Designing a nanobody against a bacterial methylguanine methyltransferase domain

The target is a bacterial 6-O-methylguanine DNA methyltransferase DNA binding domain protein: MRMPENFDAEVYAVVAEIPAGRVVSYKQIARLVGMPDHARRVGRALAEAPAGLPCHRVVNSAGRTVPGWTRQRELLEAEGVRFKTNGCADLARCGWMEIR

The starting binder is a nanobody, numbered sequentially along its chain: EVQLVESGGGLVQAGGSLRLFCAASGFTRGPKVLAWLRQAPGKRREWVAYIILNGGTYYADSVRDRFTISRDNAKNTVSLQMNSLKPEDTAIYFCAAFQLVADSSGNTLRLKRHWGQGTQVTVSS

A model of the two together, with the target as the first chain:
Amino acid sequence: MRMPENFDAEVYAVVAEIPAGRVVSYKQIARLVGMPDHARRVGRALAEAPAGLPCHRVVNSAGRTVPGWTRQRELLEAEGVRFKTNGCADLARCGWMEIR
Amino acid sequence: EVQLVESGGGLVQAGGSLRLFCAASGFTRGPKVLAWLRQAPGKRREWVAYIILNGGTYYADSVRDRFTISRDNAKNTVSLQMNSLKPEDTAIYFCAAFQLVADSSGNTLRLKRHWGQGTQVTVSS
């Protein structure tokens, strides 16, 4: 397995801390690691993330889950995350607001 | 106060083995990610390995299959077993932990990076 860059390990450290019932956006993670313009790179890091990290708690800035990952919503709902009628997680209610 | 203290460095012949240890103290909540990094003279600090609580282990390509990171939660330590050492493994090795902490207002989280002082590993040819 390839050693991730310093950036990727920091992304994983942030994701590991997200509480159950809360969601964080790729953009928020990029800001937290000090690379605010690197939200796409966060997405690439999570695509390579270890098993057991709560990557399902990461959504885009609109609250949209990963296309084609239908289990993501199921995992989030089991943790108490609410979804709007448009299919996005309710960031106003379930966002990890200490980050915003 | 959080402290990370490395030990186990030294001089070793190429092909030899060494085991590094990192003792972590002062965390009110244990960090989920612990890592080893290294810095050779004149070079940037680079990732060597990291371990994620209830997750996996990860290694730089240059050390894969030679180094093993492990974690002992009972002793609150992380270690790095280094086998088949090469002169290019010569570096100061740092233990690191990454943790989200609240800022002084309590309203904003930030990524806090904790580093040890480092331990020298020298591999002679």

The site centers on a target helix bearing Ala9, Glu10, Tyr12, Ala13, Val14 and Glu17. Around it lie the target's Leu32 and Val33, a loop from Pro50 to Pro54, and a tail running from Trp96. All structures and binding outcomes here are computed, and none has been measured. Each round alters the baseline, the best nanobody so far, and is compared with it.

Round 1 changes leucine 100 to lysine in CDR3, and predicted affinity falls sharply. The leucine lies against target Val14, Glu17, Leu32 and Trp96, whereas the lysine variant cannot be placed reliably. This largely nonpolar patch probably tolerates a charge poorly. Leucine stays.

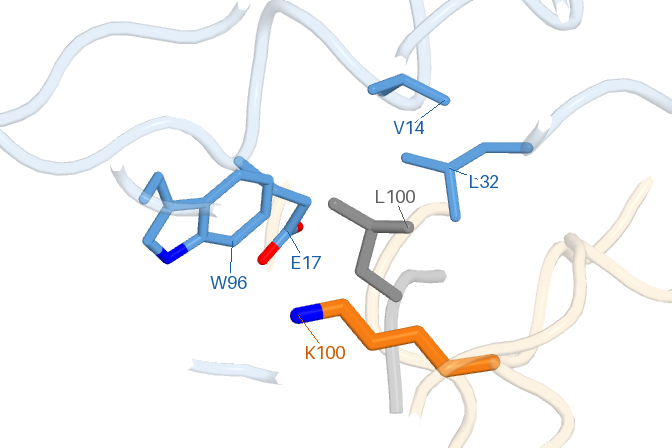
Leucine 100 to lysine, with the old side chain gray, the new one orange, and target Val14, Glu17, Leu32 and Trp96 blue. Each close-up shows one of several predicted models, with close polar atoms joined by dashes; a bond that most other predictions lack is treated as absent in the text.

In round 2, alanine 102 to arginine in CDR3 is favored by the calculation. Alanine has no lasting partner, but arginine reaches target Arg100 and hydrogen-bonds to its backbone. That reach seems to outweigh the lost contact between binder Leu109 and target Ile99. Arg102 joins the baseline.

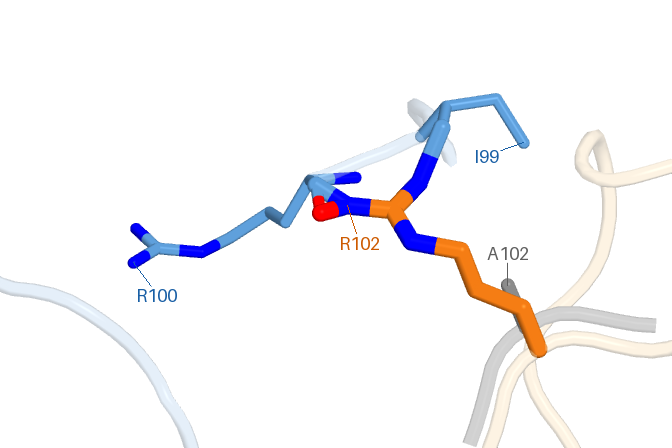
Alanine 102 to arginine, beside target Ile99 and Arg100.

Round 3, threonine 108 to histidine in CDR3, is expected to reduce affinity. Histidine meets target Arg100 where threonine has no steady partner, so the contacts do not explain the loss. Threonine remains.

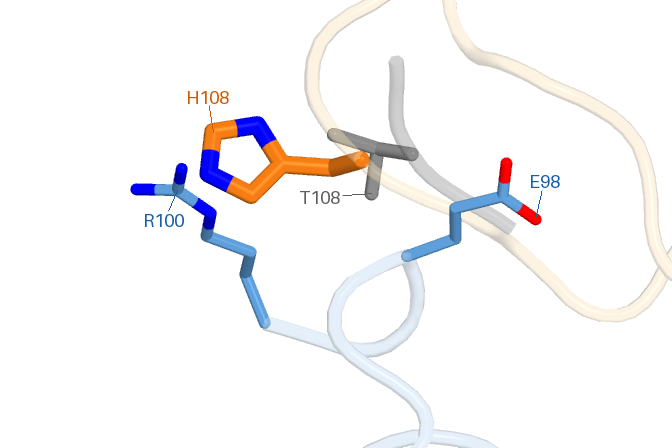
Threonine 108 to histidine, near target Glu98 and Arg100.

Round 4 changes lysine 32 to proline in CDR1, and predicted affinity rises. Proline gives up lysine's contacts with target Ala16 and Glu17, including a hydrogen bond to the Ala16 backbone. The nanobody shifts, drawing its Leu100 away from target Val14 and Glu17 and bringing framework Trp47 against target Tyr12 and Pro50. The benefit may come from this new seating. Pro32 is kept.

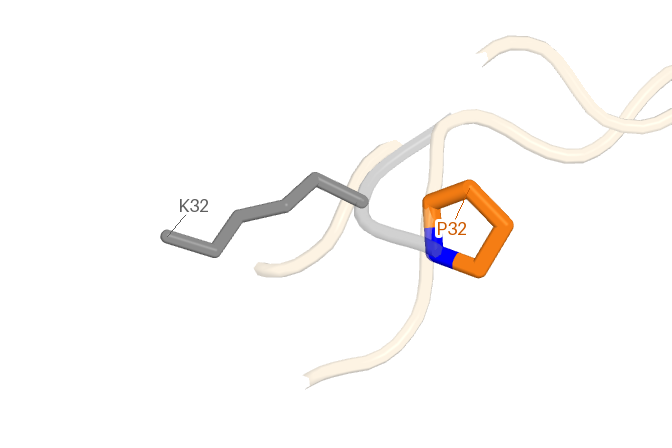
Lysine 32 to proline, with the old binder overlaid on the new pose.

In round 5, arginine 113 to leucine in CDR3 is strongly disfavored. Arginine forms a salt bridge with target Glu10 and a hydrogen bond to the backbone of target Val33. Leucine can make neither and touches target Met3 instead. Losing those polar links is the likely cost, and Arg113 stays.

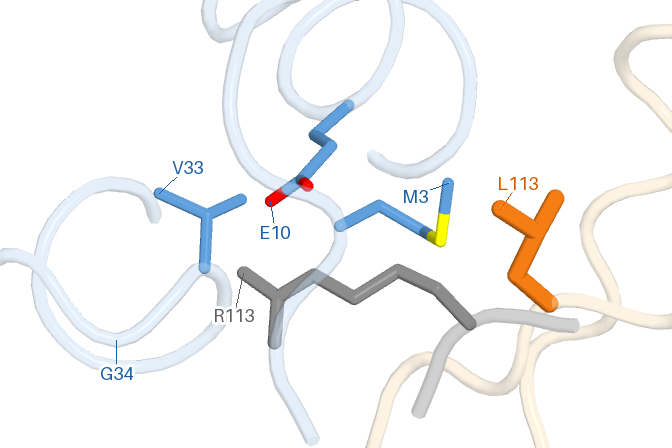
Arginine 113 to leucine, with target Met3, Glu10, Val33 and Gly34.

Round 6, tyrosine 58 to asparagine in CDR2, leaves predicted affinity about level. The ring rests on target Pro50, Gly52 and Leu53, while asparagine holds none of them. The nanobody moves and its Arg29 gains a salt bridge with target Glu17, perhaps compensating. The baseline keeps tyrosine.

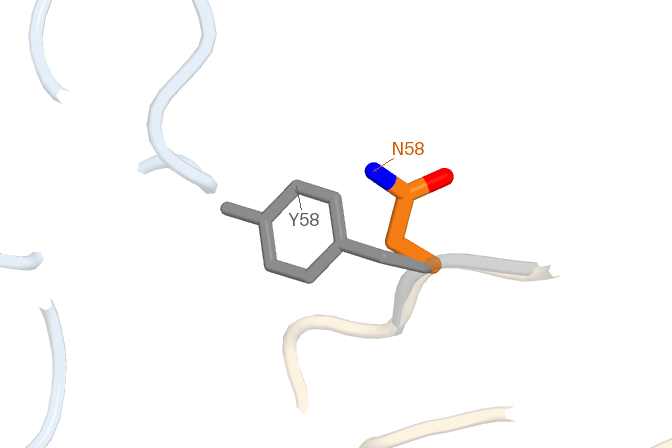
Tyrosine 58 to asparagine, with the old binder overlaid on the new pose.

With tyrosine 50 to valine in CDR2, in round 7, predicted affinity falls. Tyrosine covers target Ala9, Tyr12 and Ala13 and hydrogen-bonds to the Ala9 backbone. Valine only grazes Ala9 and Tyr12, and the pose shifts. Its shorter reach and missing hydroxyl plausibly explain the loss, and it is dropped.

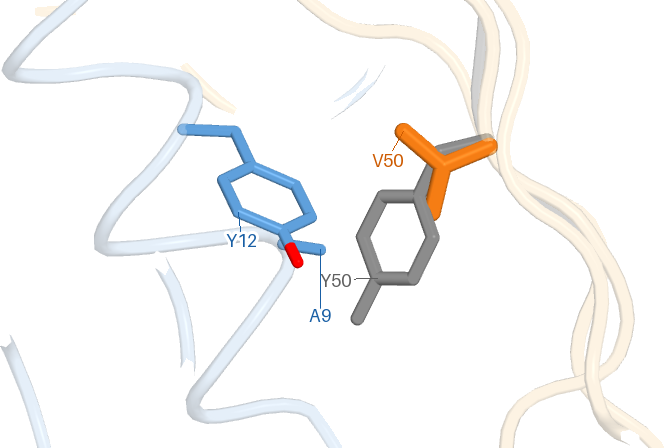
Tyrosine 50 to valine, near target Ala9 and Tyr12, with the old binder overlaid on the new pose.

Round 8 combines glycine 30 to serine in CDR1 with leucine 100 to valine and lysine 112 to glutamine in CDR3, and is expected to enhance affinity. Binder positions 30 and 112 have no steady target contact before or after. Leu100 touches target Leu32 and Trp96, while the smaller valine nestles against Val14, Glu17 and Trp96, its backbone hydrogen-bonding to Glu17. That fit is suggestive, but no substitution is tested alone. All three carry forward.

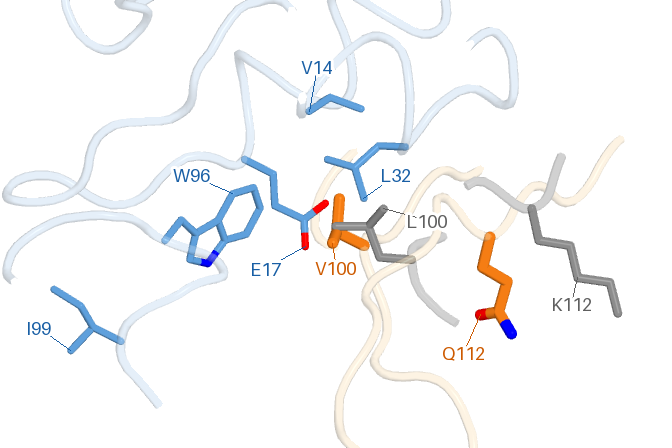
Leucine 100 to valine and lysine 112 to glutamine, with target Val14, Glu17, Leu32, Trp96 and Ile99.

In round 9, valine 33 to isoleucine in CDR1 lowers predicted affinity steeply. Valine touches target Ala13, and isoleucine also reaches Tyr12. The pose changes, parting binder Trp47 from target Tyr12 and Pro50 and breaking the hydrogen bond of binder Tyr50. The extra methyl group may crowd a close fit. Valine is retained.

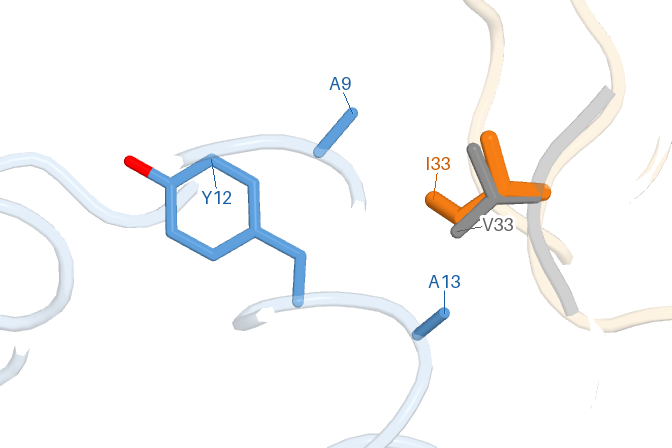
Valine 33 to isoleucine, near target Ala9, Tyr12 and Ala13, with the old binder overlaid on the new pose.

Round 10 changes leucine 109 to serine in CDR3, and predicted affinity rises. Leucine leans on target Met97, while serine only brushes Leu32, Met97 and Ile99. A large nonpolar side chain seems unnecessary here, though the contacts leave the gain unexplained. Ser109 enters the baseline.

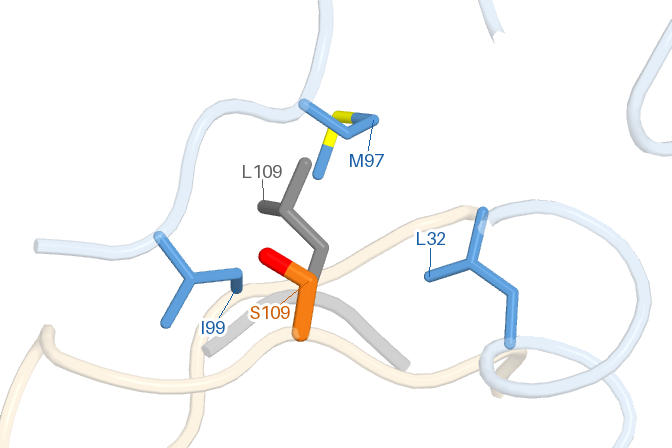
Leucine 109 to serine, beside target Leu32, Met97 and Ile99.

Round 11 joins tyrosine 50 to methionine with two CDR3 substitutions, phenylalanine 98 to threonine and threonine 108 to alanine, and the calculation disfavors the set. Methionine keeps target Ala9 and Tyr12 but loses Ala13 and the hydrogen bond. As the pose shifts, binder Thr98 adds target Glu10, and binder Ala108 trades target Ile99 for Trp96 and Met97. The loss cannot be assigned to any one substitution, and none is kept.

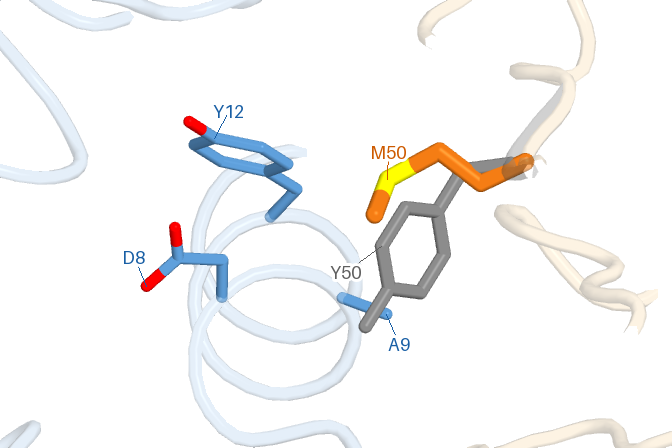
Tyrosine 50 to methionine, near target Asp8, Ala9 and Tyr12, with the old binder overlaid on the new pose.

In round 12, threonine 108 to valine is expected to reduce affinity. Threonine now touches target Ile99, whereas valine meets target Leu32 and Met97 and pairs with the Met97 backbone. The two side chains are similar in size, so the hydroxyl may matter, although no contact shows how. Threonine stays.

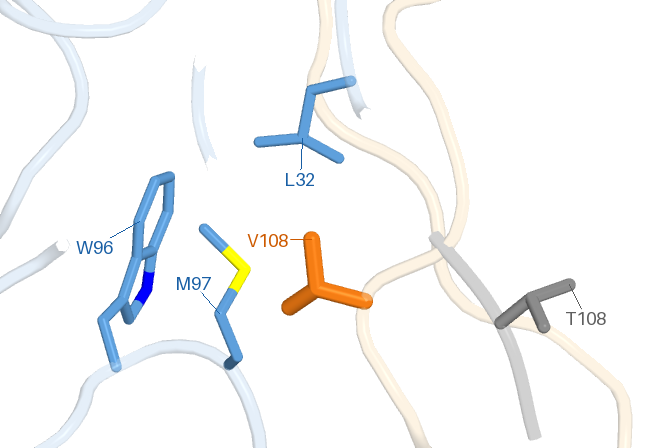
Threonine 108 to valine, near target Leu32, Trp96 and Met97, with the old binder overlaid on the new pose.

Round 13 changes tyrosine 50 to isoleucine, and predicted affinity falls. Isoleucine retains target Tyr12 but loses Ala9, Ala13 and the hydrogen bond. As with valine, nonpolar character alone appears insufficient against this helix. The baseline is unchanged.

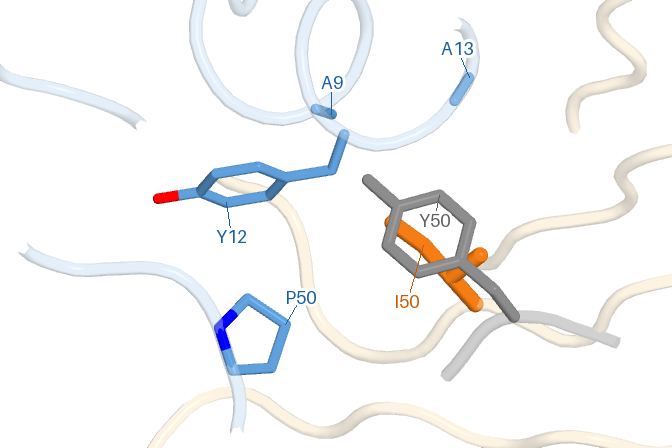
Tyrosine 50 to isoleucine, with target Ala9, Tyr12, Ala13 and Pro50.

Round 14 repeats tyrosine 58 to asparagine on the current baseline, where the calculation strongly disfavors it. Contact with target Pro50, Gly52 and Leu53 again disappears and the nanobody moves, this time also losing its Tyr50 hydrogen bond to target Ala9. Since round 6 is neutral, the ring's value apparently depends on the rest of the binder. Tyr58 remains.

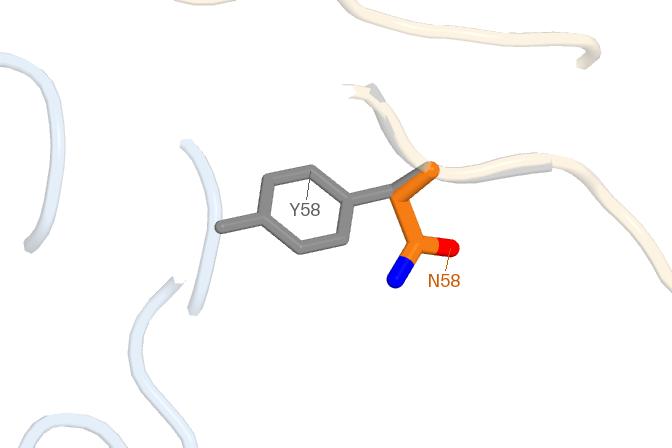
Tyrosine 58 to asparagine, with the old binder superimposed on the new pose.

Round 15 combines tyrosine 50 to phenylalanine, tyrosine 58 to arginine and serine 109 to glycine, and predicted affinity falls sharply. Binder Phe50 lacks the hydroxyl needed to bond to target Ala9. Binder Arg58 leaves the target loop for salt bridges with target Asp8 and Glu48 and a hydrogen bond to Tyr12, while Gly109, like serine, only skims the target. The pose shifts, and the new polar links seemingly fail to repay the combined losses. All three are discarded.

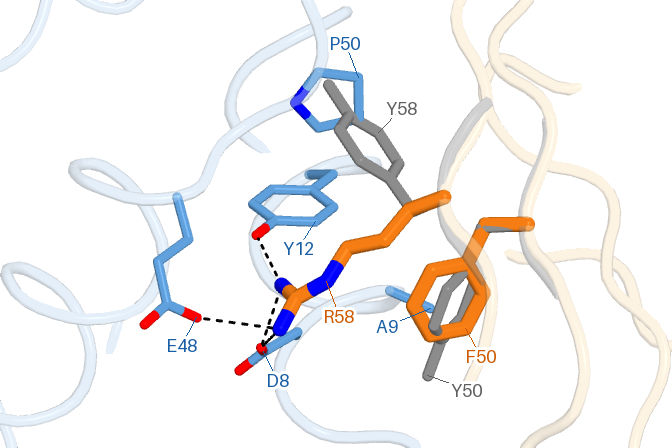
Tyrosine 58 to arginine and tyrosine 50 to phenylalanine, near target Asp8, Ala9, Tyr12, Glu48 and Pro50, with the old binder overlaid on the new pose.

In round 16, tyrosine 58 to alanine is expected to reduce affinity greatly. Alanine lets go of the target loop, binder Trp47 leaves target Tyr12 and Pro50, and binder Tyr50 loses its hydrogen bond. In this baseline the ring probably helps hold the pose, and it stays.

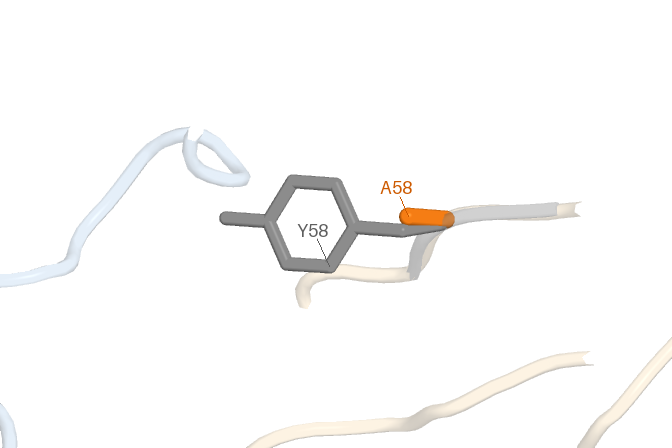
Tyrosine 58 to alanine, with the old binder overlaid on the new pose.

The best design is the baseline from round 10, which carries Ser30, Pro32, Val100, Arg102, Ser109 and Gln112 and has far higher predicted affinity than the start: EVQLVESGGGLVQAGGSLRLFCAASGFTRSPPVLAWLRQAPGKRREWVAYIILNGGTYYADSVRDRFTISRDNAKNTVSLQMNSLKPEDTAIYFCAAFQVVRDSSGNTSRLQRHWGQGTQVTVSS

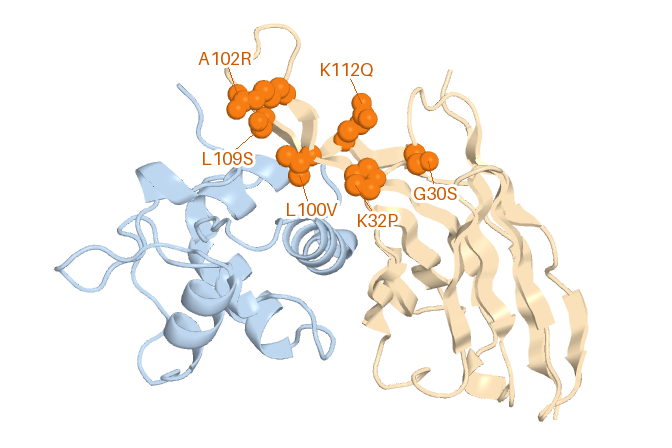
The final complex, with the target pale blue, the binder pale orange, and side chains that differ from the start as orange spheres.

The predictions favor a binder that lays aromatic side chains across the target's helix and neighboring loop: Trp47 against target Tyr12 and Pro50, Tyr50 hydrogen-bonded to target Ala9, and Tyr58 over target Pro50, Gly52 and Leu53. They favor arginine at binder position 113, paired with target Glu10, and compact nonpolar residues at binder positions 33 and 100, facing target Ala13 and the patch around target Val14 and Trp96, respectively. Elsewhere in the binder they prefer proline at 32, arginine at 102, threonine at 108 and serine at 109. They disfavor lysine at 100, extra bulk at 33, an aliphatic residue at 50 or 113, and, in the best design, a small residue at 58.